# Fitting a minibinder to a SUMO protein

A site made of a strand beside a helix poses a chemical problem: the binder must replace the water around exposed polar groups while fitting among side chains both oily and charged. Here that site belonged to the small ubiquitin-related modifier 2-like protein of Aphidini aphids.

Target sequence: MAGNKGDAPEHINLKVLSPDNNVINFKMRIHTPFKKLMNAYCGRTGMDKTTTRFRYDGERFNETDTPYSTRMKEGDTIEVYLEQTGGCFYFNDY

Starting minibinder, 90 residues: SQQQQQQDDLPGSYIIDDNGDVRPVNKNPEVLRLNYRSMFRIQLKNLLLKVRQVLKIKSPRKRRRYLRRIRRQLRRRMRRHRREMRAAAQ

Predicted starting complex, target first:
């Protein structure tokens, strides 16, 4: 039986880096779906979720993924990109 | 460790709970005001970028429609900002 410190509520600090180098730190449980982070980021910054893309280590991840399922580590960075739609501007205010 | 605690106290740090509610980590009034001001500036910058895109729309009717939506969004963000600044002032 191991009374180890890994049993505590597992929170992780993740940095979200915008295309213009603004960084916002988010703290979340390692089992919370990234849908929550994406919504939080877009809500706080005013970026449009439908044109915003999130990547970790160059790869997209799903809204249903978690810090645990993606094996992200403390202080890791998620990168934000704007998706270009073939020269047509996309507008959806939410 | 002290480094992790100091990182949690940085301006711009937020906690996301399991319900998706978002709160600043540091509740110090001065930090809250800085945090809310910094976020409001980011929000205004992103709205300006939307205006620039909308001004490229050739249809005047469509352009006016989108500008009205941006104005409504600005009003909502201003109301939220006032509420946040009031809350930070206690």
């Amino acid at each position: 039986m191991a009374g180890n410190k890994g049993d505590a509520p597992e929170h992780i600090n993740l940095k979200v880096l915008s295309p213009d180098n603004n960084v916002i730190n988010f703290k979340m449980r390692i089992h919370t779906p990234f849908k929550k982070l994406m919504n939080a980021y877009c809500g706080r910054t005013g970026m449009d979720k439908t044109t915003t893309r999130f990547r970790y280590d160059g790869e997209r991840f799903n809204e249903t993924d978690t810090p645990y399922s993606t094996r992200m580590k403390e202080g890791d960075t998620i990168e934000v990109y704007l998706e270009q739609t073939g020269g047509c501007f996309y507008f959806n205010d939410y | 460790s002290q480094q992790q605690q100091q990182q949690d106290d940085l301006p711009g740090s937020y906690i996301i709970d399991d319900n998706g509610d978002v709160r600043p980590v540091n509740k110090n009034p001065e930090v809250l005001r800085l945090n809310y001001r910094s976020m409001f500036r980011i929000q205004l910058k992103n709205l300006l970028l939307k205006v620039r895109q909308v001004l490229k729309i050739k249809s005047p009717r469509k352009r006016r429609r989108y500008l009205r939506r941006i104005r409504r969004q600005l009003r909502r963000r201003m109301r939220r900002h006032r509420r946040e600044m009031r809350a930070a002032a206690q």

Every structure and every effect on binding described here was computed, and none was measured. Each mutant was made from, and compared with, the best design so far.

## 1. L10I and I16V

Predicted engagement of the target by the L10I/I16V mutant persisted essentially unchanged, so the starting design stayed. In the binder's first strand, I16 lay against target F26, K36, L37 and A40. The shorter valine lost L37 but kept the others, along with the backbone hydrogen bond to target K27. Loop residue L10 had only grazed the target.

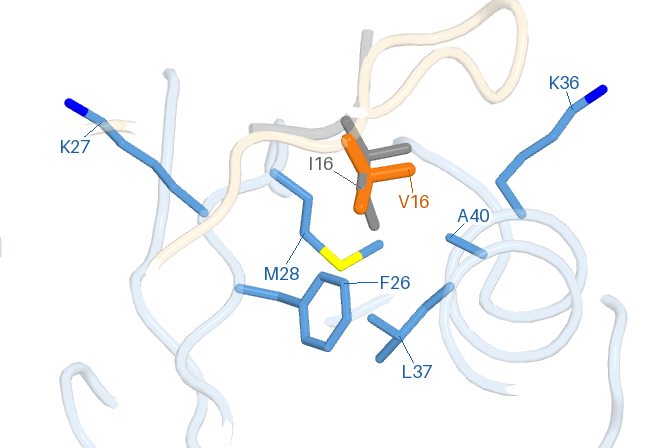
I16V beside target F26, K27, L37 and A40, with the old side chain gray, the new one orange and target residues blue. The close-ups each come from a single predicted structure, whose polar contacts are dashed; some don't hold up in repeat predictions, and the text doesn't count them.

## 2. K58R and R77H

Consider K58R with R77H, which improved predicted binding and were both carried forward. Loop position 58 made no lasting contact in either form. In the third helix, R77 had hydrogen-bonded to the backbone of target G43, whereas histidine merely brushed target G46. These contacts did not explain the gain.

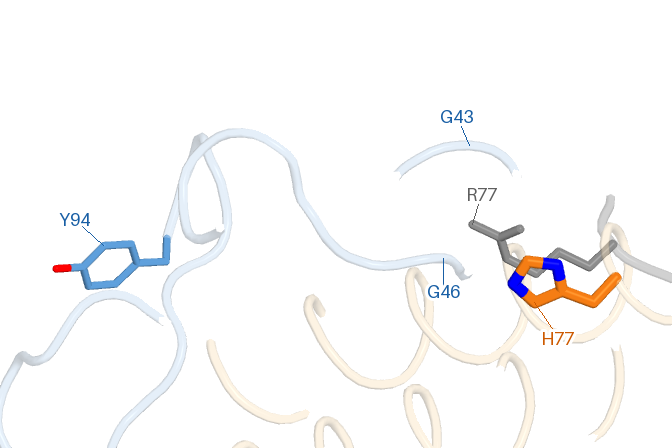
R77H near target G43, G46 and Y94.

## 3. Y14R and R80S

Mutant Y14R/R80S behaved in the prediction as a severely compromised binder, with no reliable placement on the target. Strand residue Y14 had covered target I24 and F26, a hydrophobic surface that probably suited an aromatic ring better than a charge. R80, in the third helix, had rested against target R44, and its replacement may also have mattered.

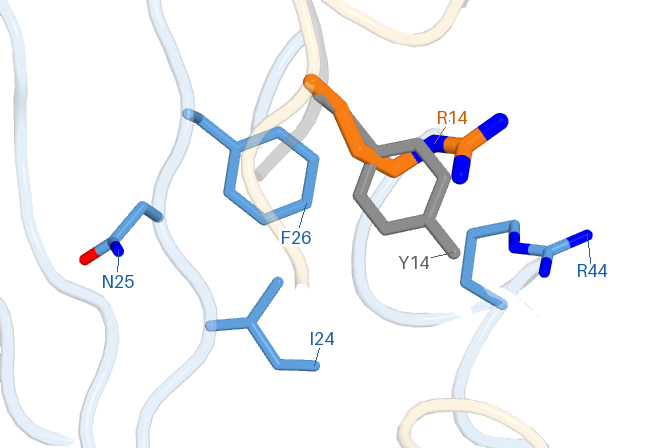
Y14R with target I24, N25, F26 and R44.

## 4. I16K, I42F and Y66V

Modelled engagement by the I16K/I42F/Y66V mutant waned sharply, and no dependable bound structure emerged. Lysine would have brought a charge to target F26, L37 and A40, a plausible penalty. However, the mutations also altered I42, which met target N22, I24 and T45 from the second helix, and Y66, which met target F91 and Y94 from the third.

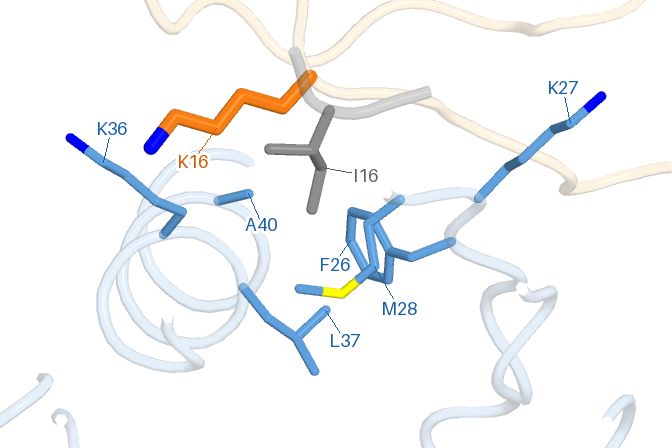
I16K, laid onto the earlier design's pose, beside target F26, L37 and A40.

## 5. I16Q, K45R and N46A

Take I16Q, K45R and N46A, which greatly worsened predicted binding. Q16 touched only target K36, giving up the hydrophobic contacts and the backbone bond to target K27, probably because an amide fitted that oily patch poorly. In the second helix, R45 preserved the salt bridge to target D20, while A46 traded a hydrogen bond to target T45 for contact with M47.

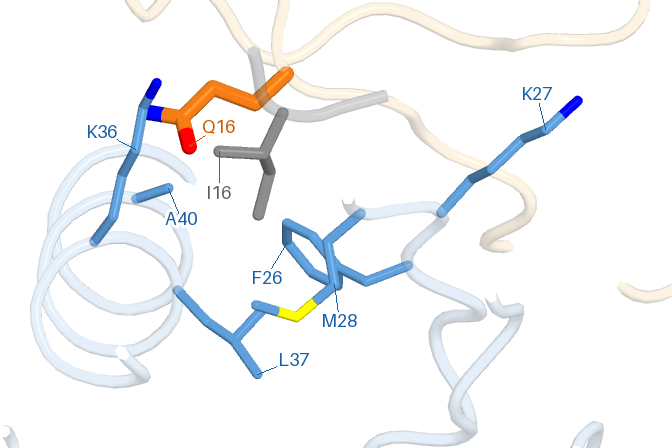
I16Q with target F26, K27, K36, L37 and A40.

## 6. P11Q, G12P and Y66K

Mutant P11Q/G12P/Y66K was predicted to be a much improved binder and became the best design so far. In the loop before the first strand, Q11 gained contact with target V23 and a hydrogen bond to N25. P12 kept the backbone bond to target N25 and added packing against I24, while binder S13 also bonded to N25. Proline may have steadied a loop that glycine left flexible.

Meanwhile, position 66 let go of F91 and Y94 in the target's tail, and binder Q73 gained a hydrogen bond to the backbone of target G46. No single mutation could be given the credit.

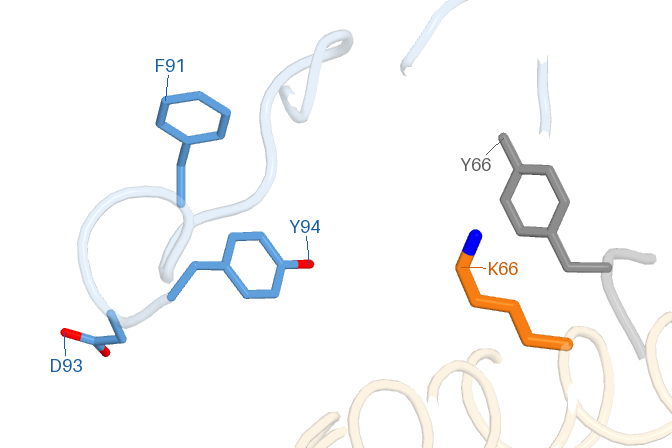
Y66K near target F91, D93 and Y94.

## 7. Q11Y and I15A

Computed engagement by the Q11Y/I15A mutant waned. Tyrosine lay against target K15 and V23, but neither it nor binder S13 hydrogen-bonded to target N25. In the strand, alanine scarcely reached target K27, against which I15 had rested. Either loss could have contributed.

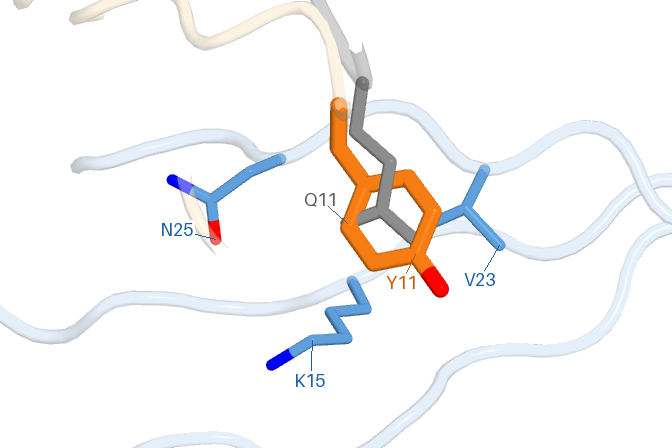
Q11Y beside target K15, V23 and N25.

## 8. Q7P and I15T

Consider Q7P with I15T, which left predicted binding about where it was and were not kept. Position 7, in the first helix, stayed off the target. Threonine retained only a glancing contact with target K27, suggesting that close packing by the side chain at 15 was dispensable.

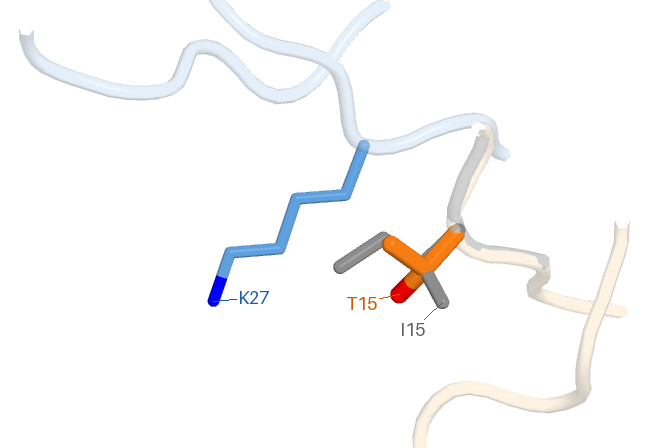
I15T beside target K27.

## 9. I15T, D17A and P60R

Mutant I15T/D17A/P60R behaved as a compromised binder in the prediction. T15 again loosened the contact with target K27, a change tolerated in the previous mutant. Strand position 17 and third-helix position 60 had no persistent target contacts before or after, so the interface offered no clear explanation.

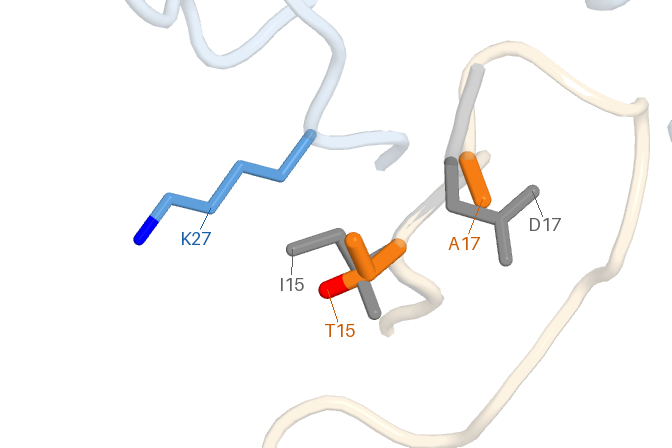
I15T and D17A with target K27.

## 10. P12G, R58K and K66Y

Predicted engagement by the P12G/R58K/K66Y mutant fell steeply. Glycine only skimmed target I24 and N25, and neighbouring Q11 lost its hydrogen bond to N25. Y66 returned to the target's tail, at C88 and F91, while position 58 stayed unengaged. The loop's hold thus seemed more valuable than the tail contact, although these reversions were not separated.

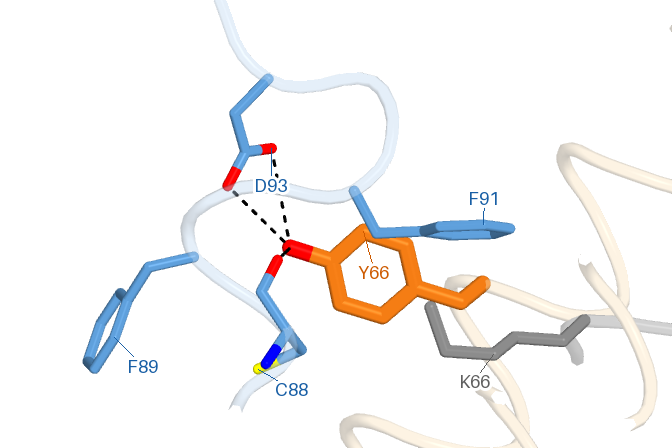
K66Y near target C88, F89, F91 and D93.

## 11. D17A, L49A and H81F

Now take D17A, L49A and H81F, which made little difference to expected binding and were not retained. Second-helix residue L49 gave up a faint contact with target D20, and positions 17 and 81 remained off the interface. With D17A tolerated here, the decline of mutant 9 may have reflected P60R or that particular combination.

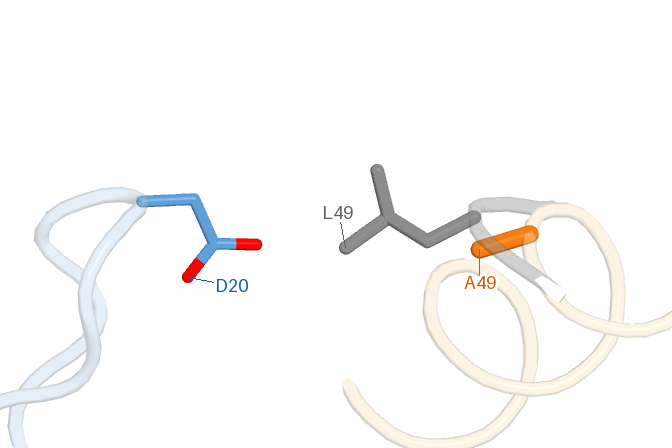
L49A near target D20.

## 12. N19F, V22I and Q43E

Mutant N19F/V22I/Q43E was modelled as roughly equivalent to the best design so far, which stayed in place. In the second strand, I22 leaned on target R44 but lost valine's contact with A40 and its backbone hydrogen bond to R44. Second-helix E43 swapped a hydrogen bond to that arginine's backbone for a salt bridge, perhaps compensating. Loop position 19 only grazed target K36 either way.

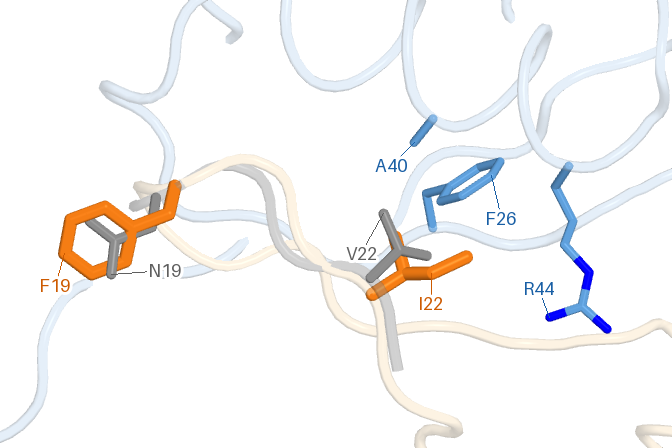
V22I and N19F with target F26, A40 and R44.

## 13. I15K, V22A and I42R

Computed engagement by the I15K/V22A/I42R mutant dropped sharply. R42 left target N22 and I24 to hydrogen-bond with S18, and binder A22 no longer reached target A40. The new lysine still met target K27 and added H11. Lost hydrophobic packing at binder positions 22 and 42 was a plausible cause.

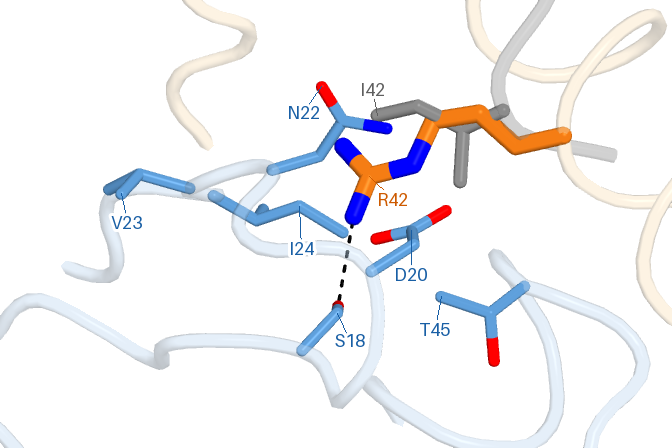
I42R among target S18, N22, I24 and T45.

## 14. I16T and R58K

Consider I16T with R58K, which greatly worsened predicted binding and left the binder without a credible placement. R58 had made no lasting contact, and the starting design had docked with lysine there, so suspicion fell on position 16. Threonine resembles the tolerated valine in shape, but would have presented a hydroxyl to the nonpolar patch at target F26, L37 and A40.

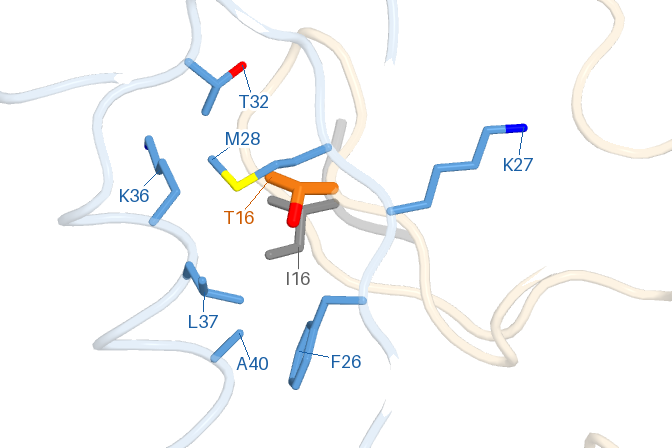
I16T with target F26, K36, L37 and A40.

## 15. Q11R and R80Y

Mutant Q11R/R80Y was predicted to be a badly compromised binder. R11 still touched target V23, but lacked the hydrogen bond to N25 and brought a positive charge close to target K15. Y80 removed a similar pairing of like charges with target R44, yet any relief was apparently outweighed.

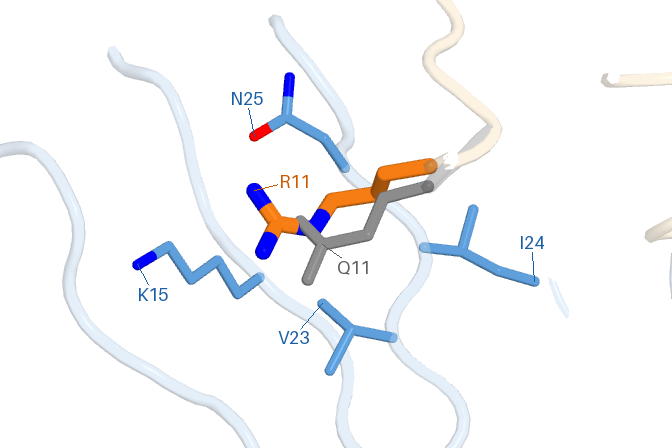
Q11R beside target K15, V23 and N25.

## 16. D18N, I42M and K45Y

Modelled engagement by the D18N/I42M/K45Y mutant weakened greatly. Neutralizing loop residue D18 removed its salt bridge to target R29. M42 kept contact with target N22 and I24, and Y45 settled against target D20. Elsewhere, binder Q11, P12 and Q73 lost their interactions with target N25, I24 and G46, respectively, so the damage may have been distributed.

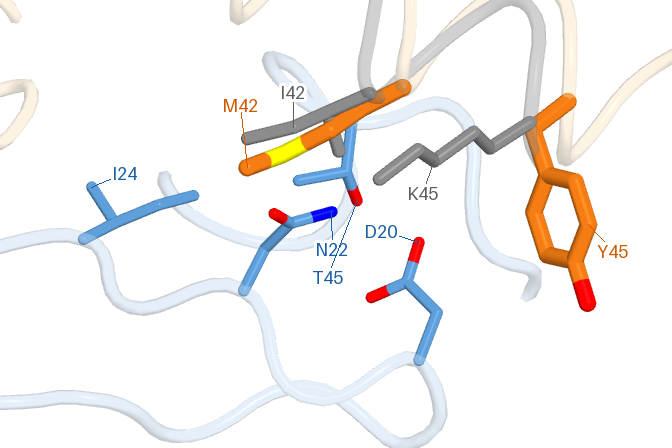
I42M and K45Y with target D20, N22, I24 and T45.

## 17. Q11E, I42L and K50A

Take Q11E, I42L and K50A, which made predicted binding far worse. E11 formed a salt bridge with target K15, but both it and binder S13 lacked the hydrogen bond to target N25. L42 shifted from target N22 and I24 to T45, and the bonds from binder K50 and Q73 to the backbone of target G46 disappeared. The new charge pair seemingly could not repay these losses.

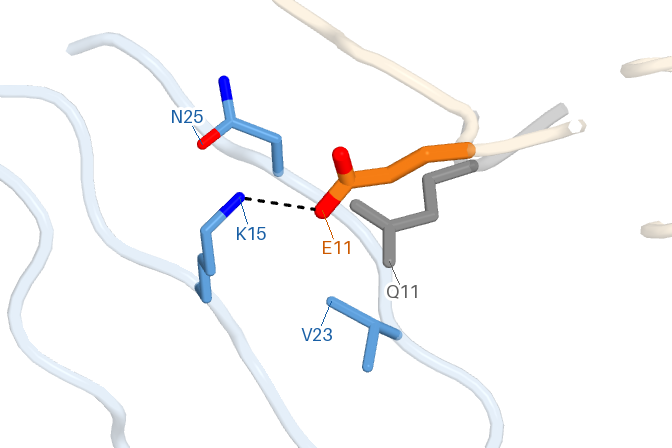
Q11E beside target K15, V23 and N25.

## 18. P12E, N46Q and L49Q

Mutant P12E/N46Q/L49Q behaved as a much poorer binder in the prediction, and it shifted on the target. E12 exchanged packing on target I24 for a salt bridge to R44. The longer Q46 reached target L82 but lost the bond to the T45 backbone, while Q49 brushed target L82 and Q84. Binder I16 and I42 also lost some packing, suggesting that the new contacts came at the expense of fit.

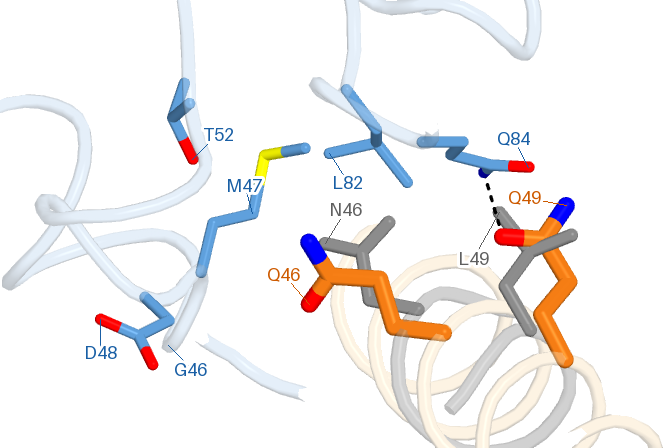
N46Q and L49Q, with the old binder laid onto the new pose, near target M47, L82 and Q84.

## What this target wants from a binder

The best design overall was mutant 6, carrying P11Q, G12P, K58R, Y66K and R77H. It had a confidently modelled interface and far better predicted binding than the start.

Final sequence: SQQQQQQDDLQPSYIIDDNGDVRPVNKNPEVLRLNYRSMFRIQLKNLLLKVRQVLKIRSPRKRRRKLRRIRRQLRRHMRRHRREMRAAAQ

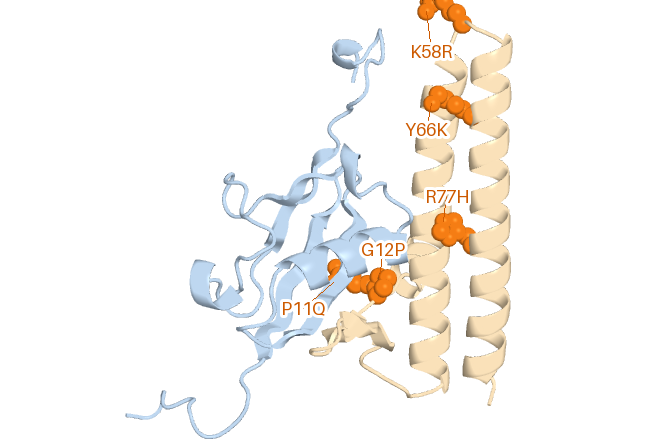
The final complex, with the target pale blue, the binder pale orange and side chains that differ from the start as orange spheres.

The predictions favored a binder strand paired, backbone to backbone, with target N25 and K27. It carried aromatic Y14 over target I24 and F26, and a branched hydrophobic residue at 16, either isoleucine or valine. Ahead of it, they favored a neutral amide at 11 for target N25, together with proline at 12.

Around that core, the favored design placed binder M39 and I42 against target I24. Binder Q43, N46, K50 and Q73 hydrogen-bonded to the target backbone from R44 to G46, and acidic D18 and E84 paired with target R29 and R44. Contact with the target's aromatic tail appeared unnecessary.

Because the mutations came in groups, the cautions remained inferences. The predictions disfavored polar or charged side chains at binder position 16, arginine at 14, and replacement of Q11, P12 or I42, even when the replacement offered a new salt bridge.